The target was the tRNA threonylcarbamoyladenosine biosynthesis protein TsaE from Bacteroidota.

Target sequence: MKSLKVSNINEINKIASEFLKLTKNSRIYLFYGNMGSGKTTFIKALCKELGVTSDVTSPTFSIVNEYITKESKLIYHFYLYRLKDTQELLDTGFEEYIFSNCIIFIEWPEKSEEVIPEQSLSVYISIDKNGNRIIEF

Starting minibinder: MSAFDRFTQRYQRARSRSEGVRIFWEYLQEVYPEEASRYTLEDLDRAAEENGPRGLFLIYVALQKEARERRRRRRR

Structure prediction before any mutation:
Amino acid sequence: MKSLKVSNINEINKIASEFLKLTKNSRIYLFYGNMGSGKTTFIKALCKELGVTSDVTSPTFSIVNEYITKESKLIYHFYLYRLKDTQELLDTGFEEYIFSNCIIFIEWPEKSEEVIPEQSLSVYISIDKNGNRIIEF
Amino acid sequence: MSAFDRFTQRYQRARSRSEGVRIFWEYLQEVYPEEASRYTLEDLDRAAEENGPRGLFLIYVALQKEARERRRRRRR
């Protein structure tokens, strides 16, 4: 298990870049962590490093957002916190995203782990006693 | 590259439904050999014909669940 520390918010883009180098063989990322641990903030940094120029926010009413990089590659960002059941996720056409070649970020995967490929990369985000954000993967 | 990501790259490049189904079947035999032994290539071809990629995905989900349950029982 690898670990990265964000000691200052100004470092987050540098750490996101290093994370992407260390995980370049991964496509589907599962983000675990308590509310407020910084999952969406880190995903925003990852998207920026991947070349996304649009705003990155967690989907409020939709289950999934789509982002496009400067190189015209697609990134999908799932936010499953409000998911009622796995059928609701399947109704989005989830298999089409999973069987694609696109990068997928999933926040709150706990409710739908049975339909998420088990080879997906689990990423754990927590805050240590000094307020540093710890990213384990 | 994970076995799953190699599978999806090959699957996206498939030139026909039949080729995609064969690629998927090969992947299942690689990662879930015990569970996938119940399925023939013809079973998967039928699922894809009837329900498209959704049919293949639901089989994948079922086999993954079975594999997890088998591994859990064996770890005790």

Every structure, and every verdict on whether a change helped binding, was computed rather than measured.

## Trial 1: Positions 11, 57, 64 and 68

With p.Tyr11Trp, p.Phe57His, p.Gln64Met and p.Arg68Asn, the binder was predicted to grip far more loosely than the starting design, the initial baseline. In helix 5, Phe57 had nestled among target Leu90, Phe94, Glu95, Ile98, Phe99 and Val115, while Gln64 hydrogen-bonded to the target's backbone. The variant had no reliable pose. Histidine may have been too polar for that greasy patch, and methionine lacks glutamine's amide, but neither was tested alone.

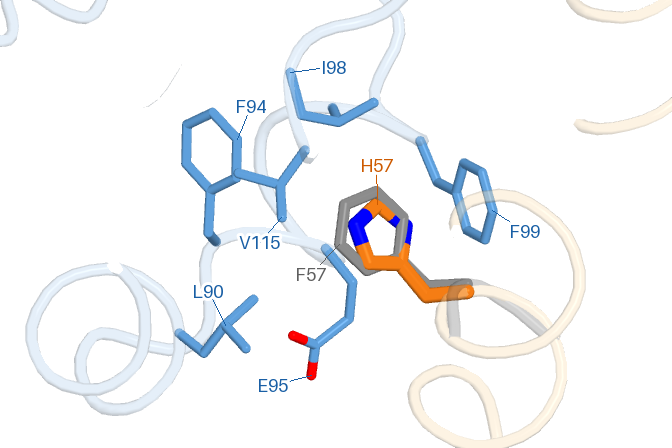
The p.Phe57His change overlaid on the baseline pose near target Phe94, Ile98 and Phe99, with the old side chain gray, the new orange and target residues blue. In every panel, a dashed line is a polar contact in that particular model; some don't hold up in repeat predictions, and the text doesn't count them.

## Trial 2: Positions 2, 32, 53 and 60

Combining p.Ser2Thr, p.Tyr32Arg, p.Pro53Glu and p.Tyr60Arg likely made a much poorer binder than the baseline. Tyr32 had hydrogen-bonded to target Glu118, and Tyr60 had rested on target Pro117. Losing these rings may have mattered, though the variant could not be placed with confidence.

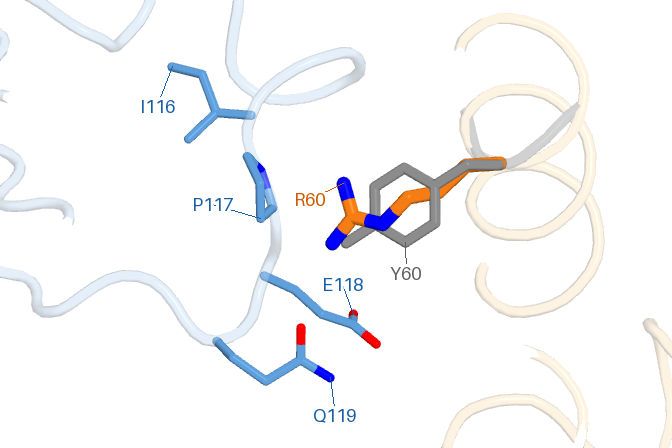
The p.Tyr60Arg change overlaid on the baseline pose, beside target Pro117 and Glu118.

## Trial 3: Position 7

Benchmarked against the baseline, p.Phe7Leu ranked about equally for predicted binding and was not kept. Leucine gave up this helix 1 position's contact with target Phe99, while binder Ser2 and Ala3 gained contacts with target Gln119, perhaps compensating.

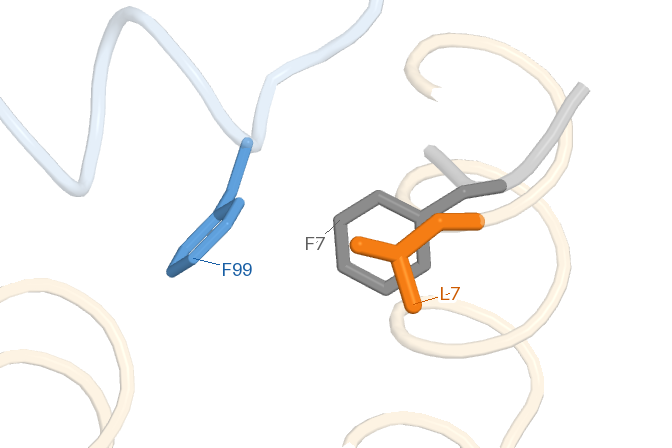
The p.Phe7Leu change beside target Phe99.

## Trial 4: Positions 9 and 27

Once p.Gln9Tyr and p.Tyr27Phe were made, the binder was expected to grip more tightly, and it became the baseline. Position 9 kept its backbone hydrogen bond to target Asn101, and Phe27, in helix 2, made no lasting target contact. Elsewhere, binder Asp5 and Tyr60 gained hydrogen bonds to target Arg27 and Gln119, respectively, so the benefit may have been indirect.

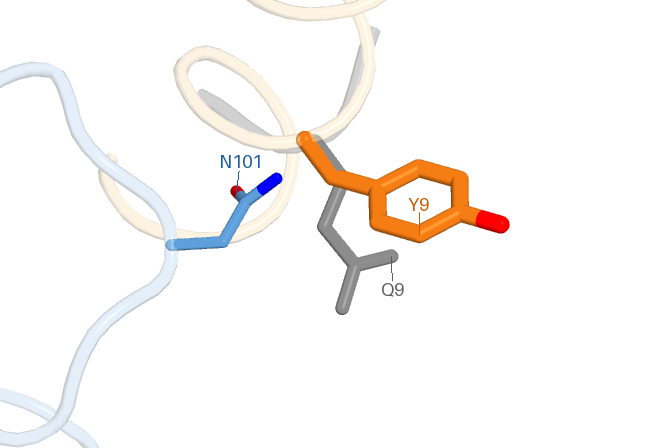
The p.Gln9Tyr change beside target Asn101.

## Trial 5: Position 32

The loop change p.Tyr32His likely gave a poorer binder than the baseline. Tyrosine had leaned on target Glu118 and hydrogen-bonded to both it and Gln119. Histidine only grazed Glu118, probably because it could not match the reach of tyrosine's hydroxyl.

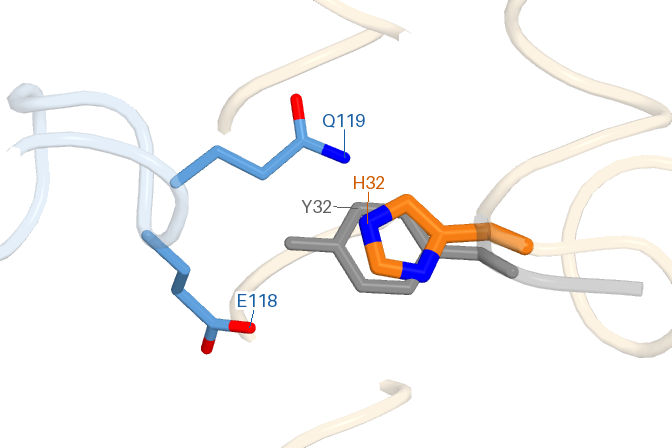
The p.Tyr32His change beside target Glu118 and Gln119.

## Trial 6: Position 2

Against the baseline, p.Ser2Asn ranked higher for predicted binding and was carried forward. Near the binder's N-terminus, serine had merely brushed target Asn25 and Gln119. Asparagine settled against Gln119 and hydrogen-bonded to its backbone, suggesting that the longer polar side chain bridged a gap.

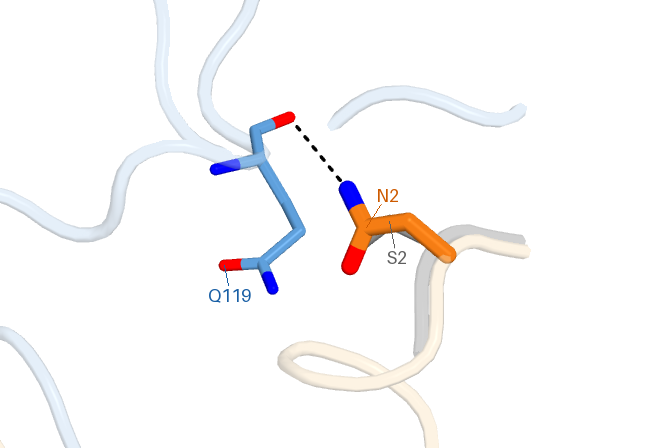
The p.Ser2Asn change beside target Gln119.

## Trial 7: Positions 60 and 64

After p.Tyr60Glu and p.Gln64Asn, the modelled grip was far looser than the baseline's, with no dependable pose. Gln64 had hydrogen-bonded to the backbone of target Glu114, Ile116 and Glu118, which the shorter asparagine might not reach. Glutamate also replaced the ring covering target Pro117 with a negative charge near an already acidic loop. Either could explain the drop.

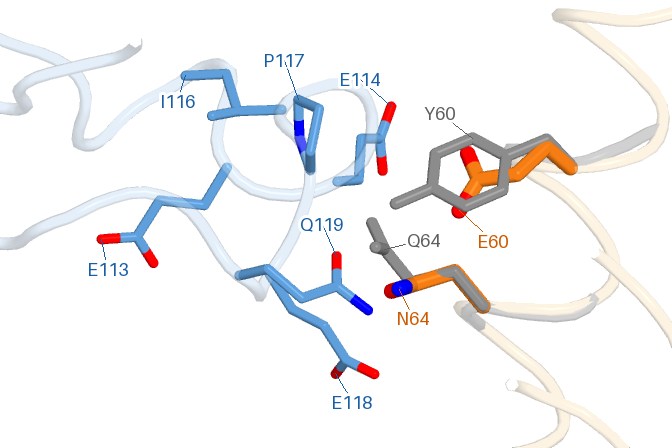
The p.Tyr60Glu and p.Gln64Asn changes overlaid on the baseline pose, near target Glu114, Ile116, Pro117 and Glu118.

## Trial 8: Positions 24, 53, 60 and 74

Together, p.Phe24Leu, p.Pro53Ala, p.Tyr60Phe and p.Arg74Ala made what was likely a better binder, and all joined the baseline. Phe60 stayed on target Pro117 but lost the hydrogen bond to Gln119, suggesting that the ring mattered more than the hydroxyl. Ala53 touched target Phe99 less than proline had, and positions 24 and 74 made no consistent target contact. Binder Thr8, Phe57 and Gln64 all gained contacts, though no single change could be credited.

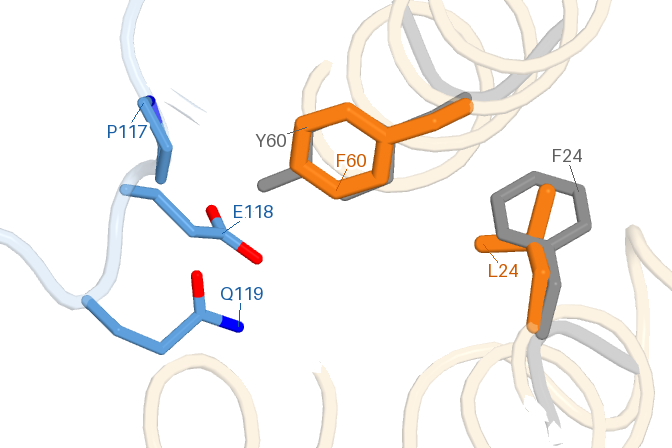
The p.Tyr60Phe and p.Phe24Leu changes with target Pro117, Glu118 and Gln119.

## Trial 9: Positions 4 and 7

Compared with the baseline, the variant carrying p.Phe4Arg and p.Phe7Leu ranked far lower for computed binding and had no convincing pose. Phe4, in helix 1, had lain against target Ile28, Ile98, Phe99, Pro117 and Gln119. Since Leu7 was tolerated earlier, the likelier culprit was arginine's charge in this largely nonpolar site.

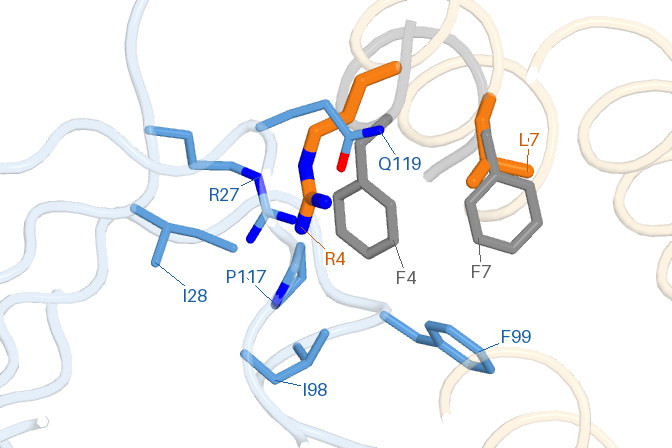
The p.Phe4Arg and p.Phe7Leu changes overlaid on the baseline pose, near target Ile28, Ile98, Phe99 and Pro117.

## Trial 10: Positions 4 and 8

With p.Phe4Tyr and p.Thr8Pro in place, the binder was predicted to hold far more loosely than the baseline. Of Phe4's target partners, Tyr4 kept only Gln119. Pro8 lost threonine's hydrogen bonds to target Ser100 and Asn101, and binder Asp5 lost its salt bridge to target Arg27. Burying a hydroxyl is costly and proline disrupts helices, so either might have unseated helix 1.

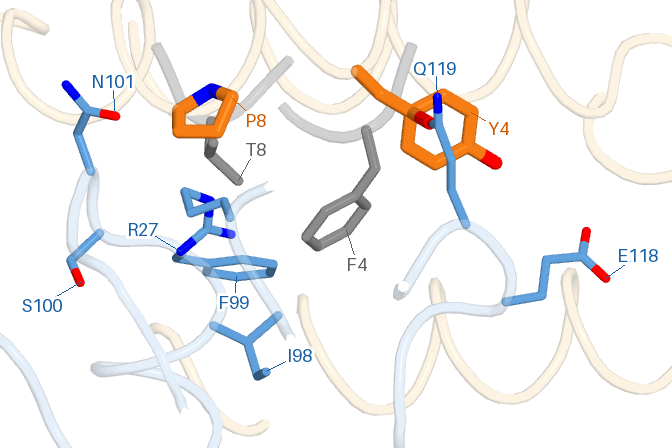
The p.Phe4Tyr and p.Thr8Pro changes with target Arg27, Phe99, Asn101 and Gln119.

## Trial 11: Positions 54, 57, 68 and 71

In helix 5, p.Arg54Glu, p.Phe57Met, p.Arg68Ala and p.Arg71Ala likely produced a far poorer binder than the baseline. Arg54 and Arg71 had formed salt bridges with target Glu95 and Glu118, respectively. No trustworthy pose emerged, but removing those charge pairs, setting an acid opposite Glu95 and giving up Phe57's ring could all have contributed.

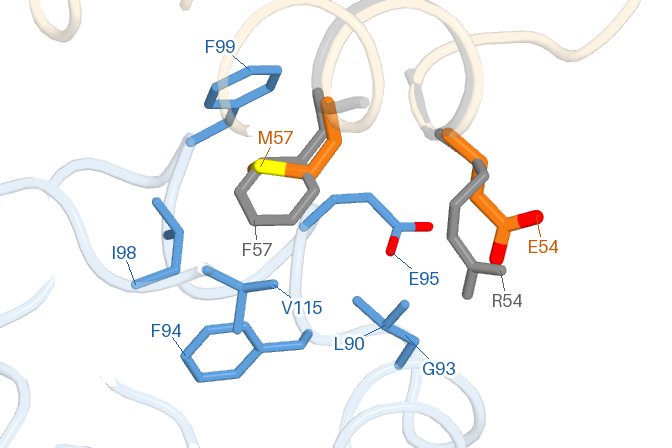
The p.Arg54Glu and p.Phe57Met changes overlaid on the baseline pose, near target Leu90, Phe94 and Glu95.

## Trial 12: Position 11

Set against the baseline, p.Tyr11His ranked lower for predicted binding. Tyrosine had rested against target Phe99, and the smaller, more polar histidine did not. Neighbouring binder Gln12 also lost its hydrogen bond to Phe99's backbone, suggesting that the larger ring steadied this stretch of helix 1.

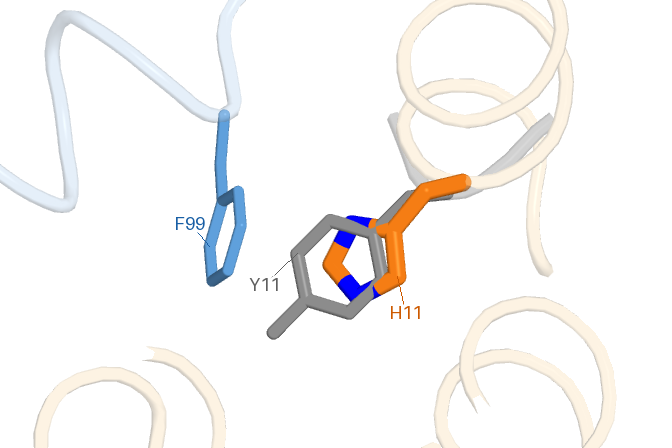
The p.Tyr11His change beside target Phe99.

## Trial 13: Position 61

Once p.Val61Met was made, the expected grip was looser than the baseline's. Methionine kept valine's contact with target Val115 and added Pro117, but binder Phe4, Asp5 and Thr8 lost some of their contacts. Extra bulk on helix 5 may have nudged helix 1 out of place.

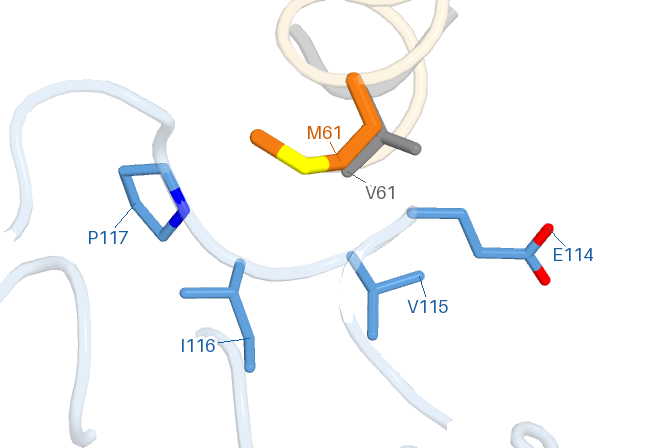
The p.Val61Met change beside target Val115 and Pro117.

## Trial 14: Position 7

Introducing p.Phe7Asp likely made a much poorer binder than the baseline. The contact with target Phe99 vanished, and binder Thr8, Tyr9 and Gln12 lost contacts along target Ser100 and Asn101. Leucine had also let go of Phe99 at no apparent cost, so the trouble was probably a charge in nonpolar surroundings, or aspartate's poor fit in helices.

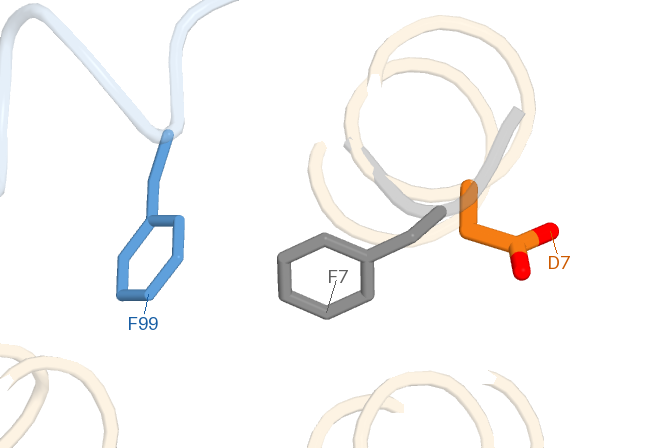
The p.Phe7Asp change beside target Phe99.

## Trial 15: Positions 5, 11, 54 and 68

The variant with p.Asp5Tyr, p.Tyr11Gln, p.Arg54Pro and p.Arg68Ser ranked far below the baseline for modelled binding, and its placement was uncertain. It removed the salt-bridge partners of target Arg27 and Glu95, took a ring away from target Phe99 and put proline into helix 5. These effects could not be separated.

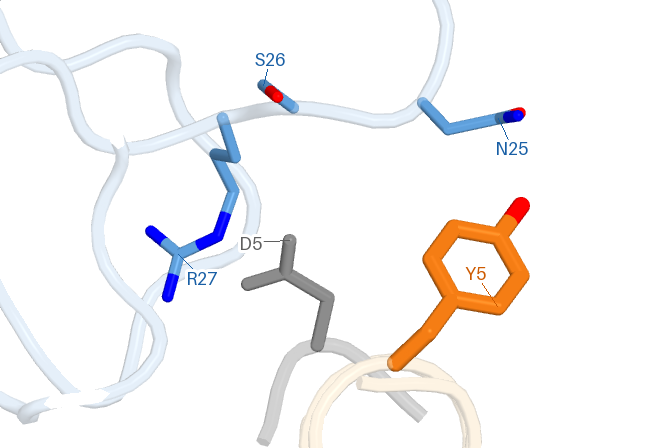
The p.Asp5Tyr change overlaid on the baseline pose, near target Asn25, Ser26 and Arg27.

## Trial 16: Positions 32 and 57

After p.Tyr32Thr and p.Phe57Ala, the binder was predicted to grip far more loosely than the baseline, with no clear pose. Threonine was probably too short to reach target Glu118, and alanine would leave the patch around target Phe94 and Ile98 largely unfilled.

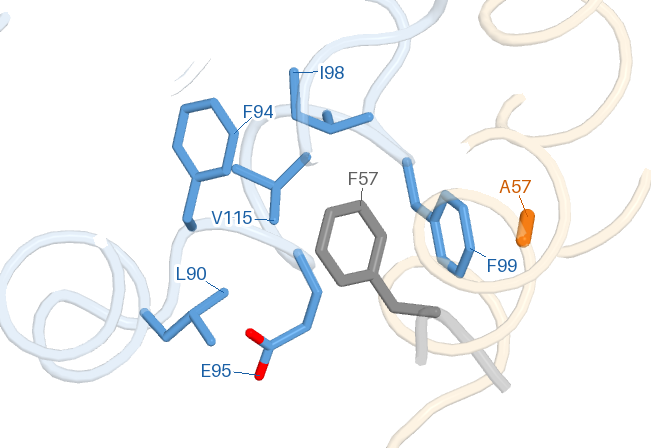
The p.Phe57Ala change overlaid on the baseline pose, among target Leu90, Phe94, Ile98 and Val115.

## The best design

The trial 8 design finished on top, with far better predicted binding than the start. It carried p.Ser2Asn, p.Gln9Tyr, p.Phe24Leu, p.Tyr27Phe, p.Pro53Ala, p.Tyr60Phe and p.Arg74Ala.

Final sequence: MNAFDRFTYRYQRARSRSEGVRILWEFLQEVYPEEASRYTLEDLDRAAEENGARGLFLIFVALQKEARERRRRARR

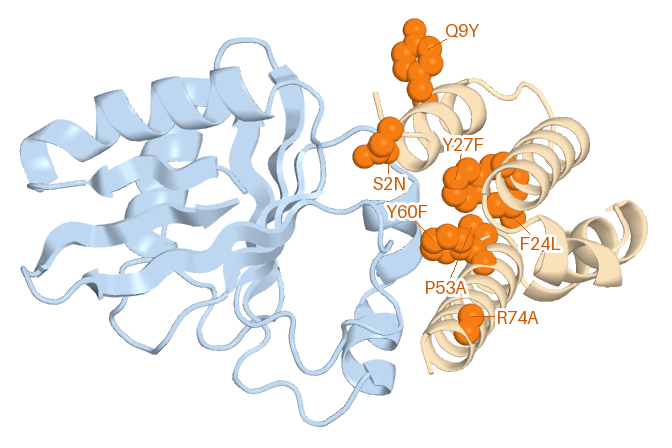
The final complex, with the target pale blue, the binder pale orange and side chains that differ from the start as orange spheres.

## What TsaE wants from a binder

The predictions favored a nonpolar centre, with binder Phe4 and Phe57 covering the patch around target Ile98 and Phe99. Around it, they preferred a hydrophobic residue at binder position 7, tyrosine at 11, an aromatic ring at 60 and compact valine at 61.

At the rim, they favored polar side chains with enough reach: binder Asn2 to target Gln119, Tyr32 to target Glu118, and Gln64 to that loop's backbone. Binder Asp5, Arg54 and Arg71 paired with target Arg27, Glu95 and Glu118, respectively. Positions 4, 57, 60 and 64 and these salt bridges were only changed alongside others, so their individual importance remained an inference.

The predictions argued against putting charge into the nonpolar centre, shrinking its anchoring rings, shortening the rim's hydrogen-bonding side chains or adding proline to the contacting helices.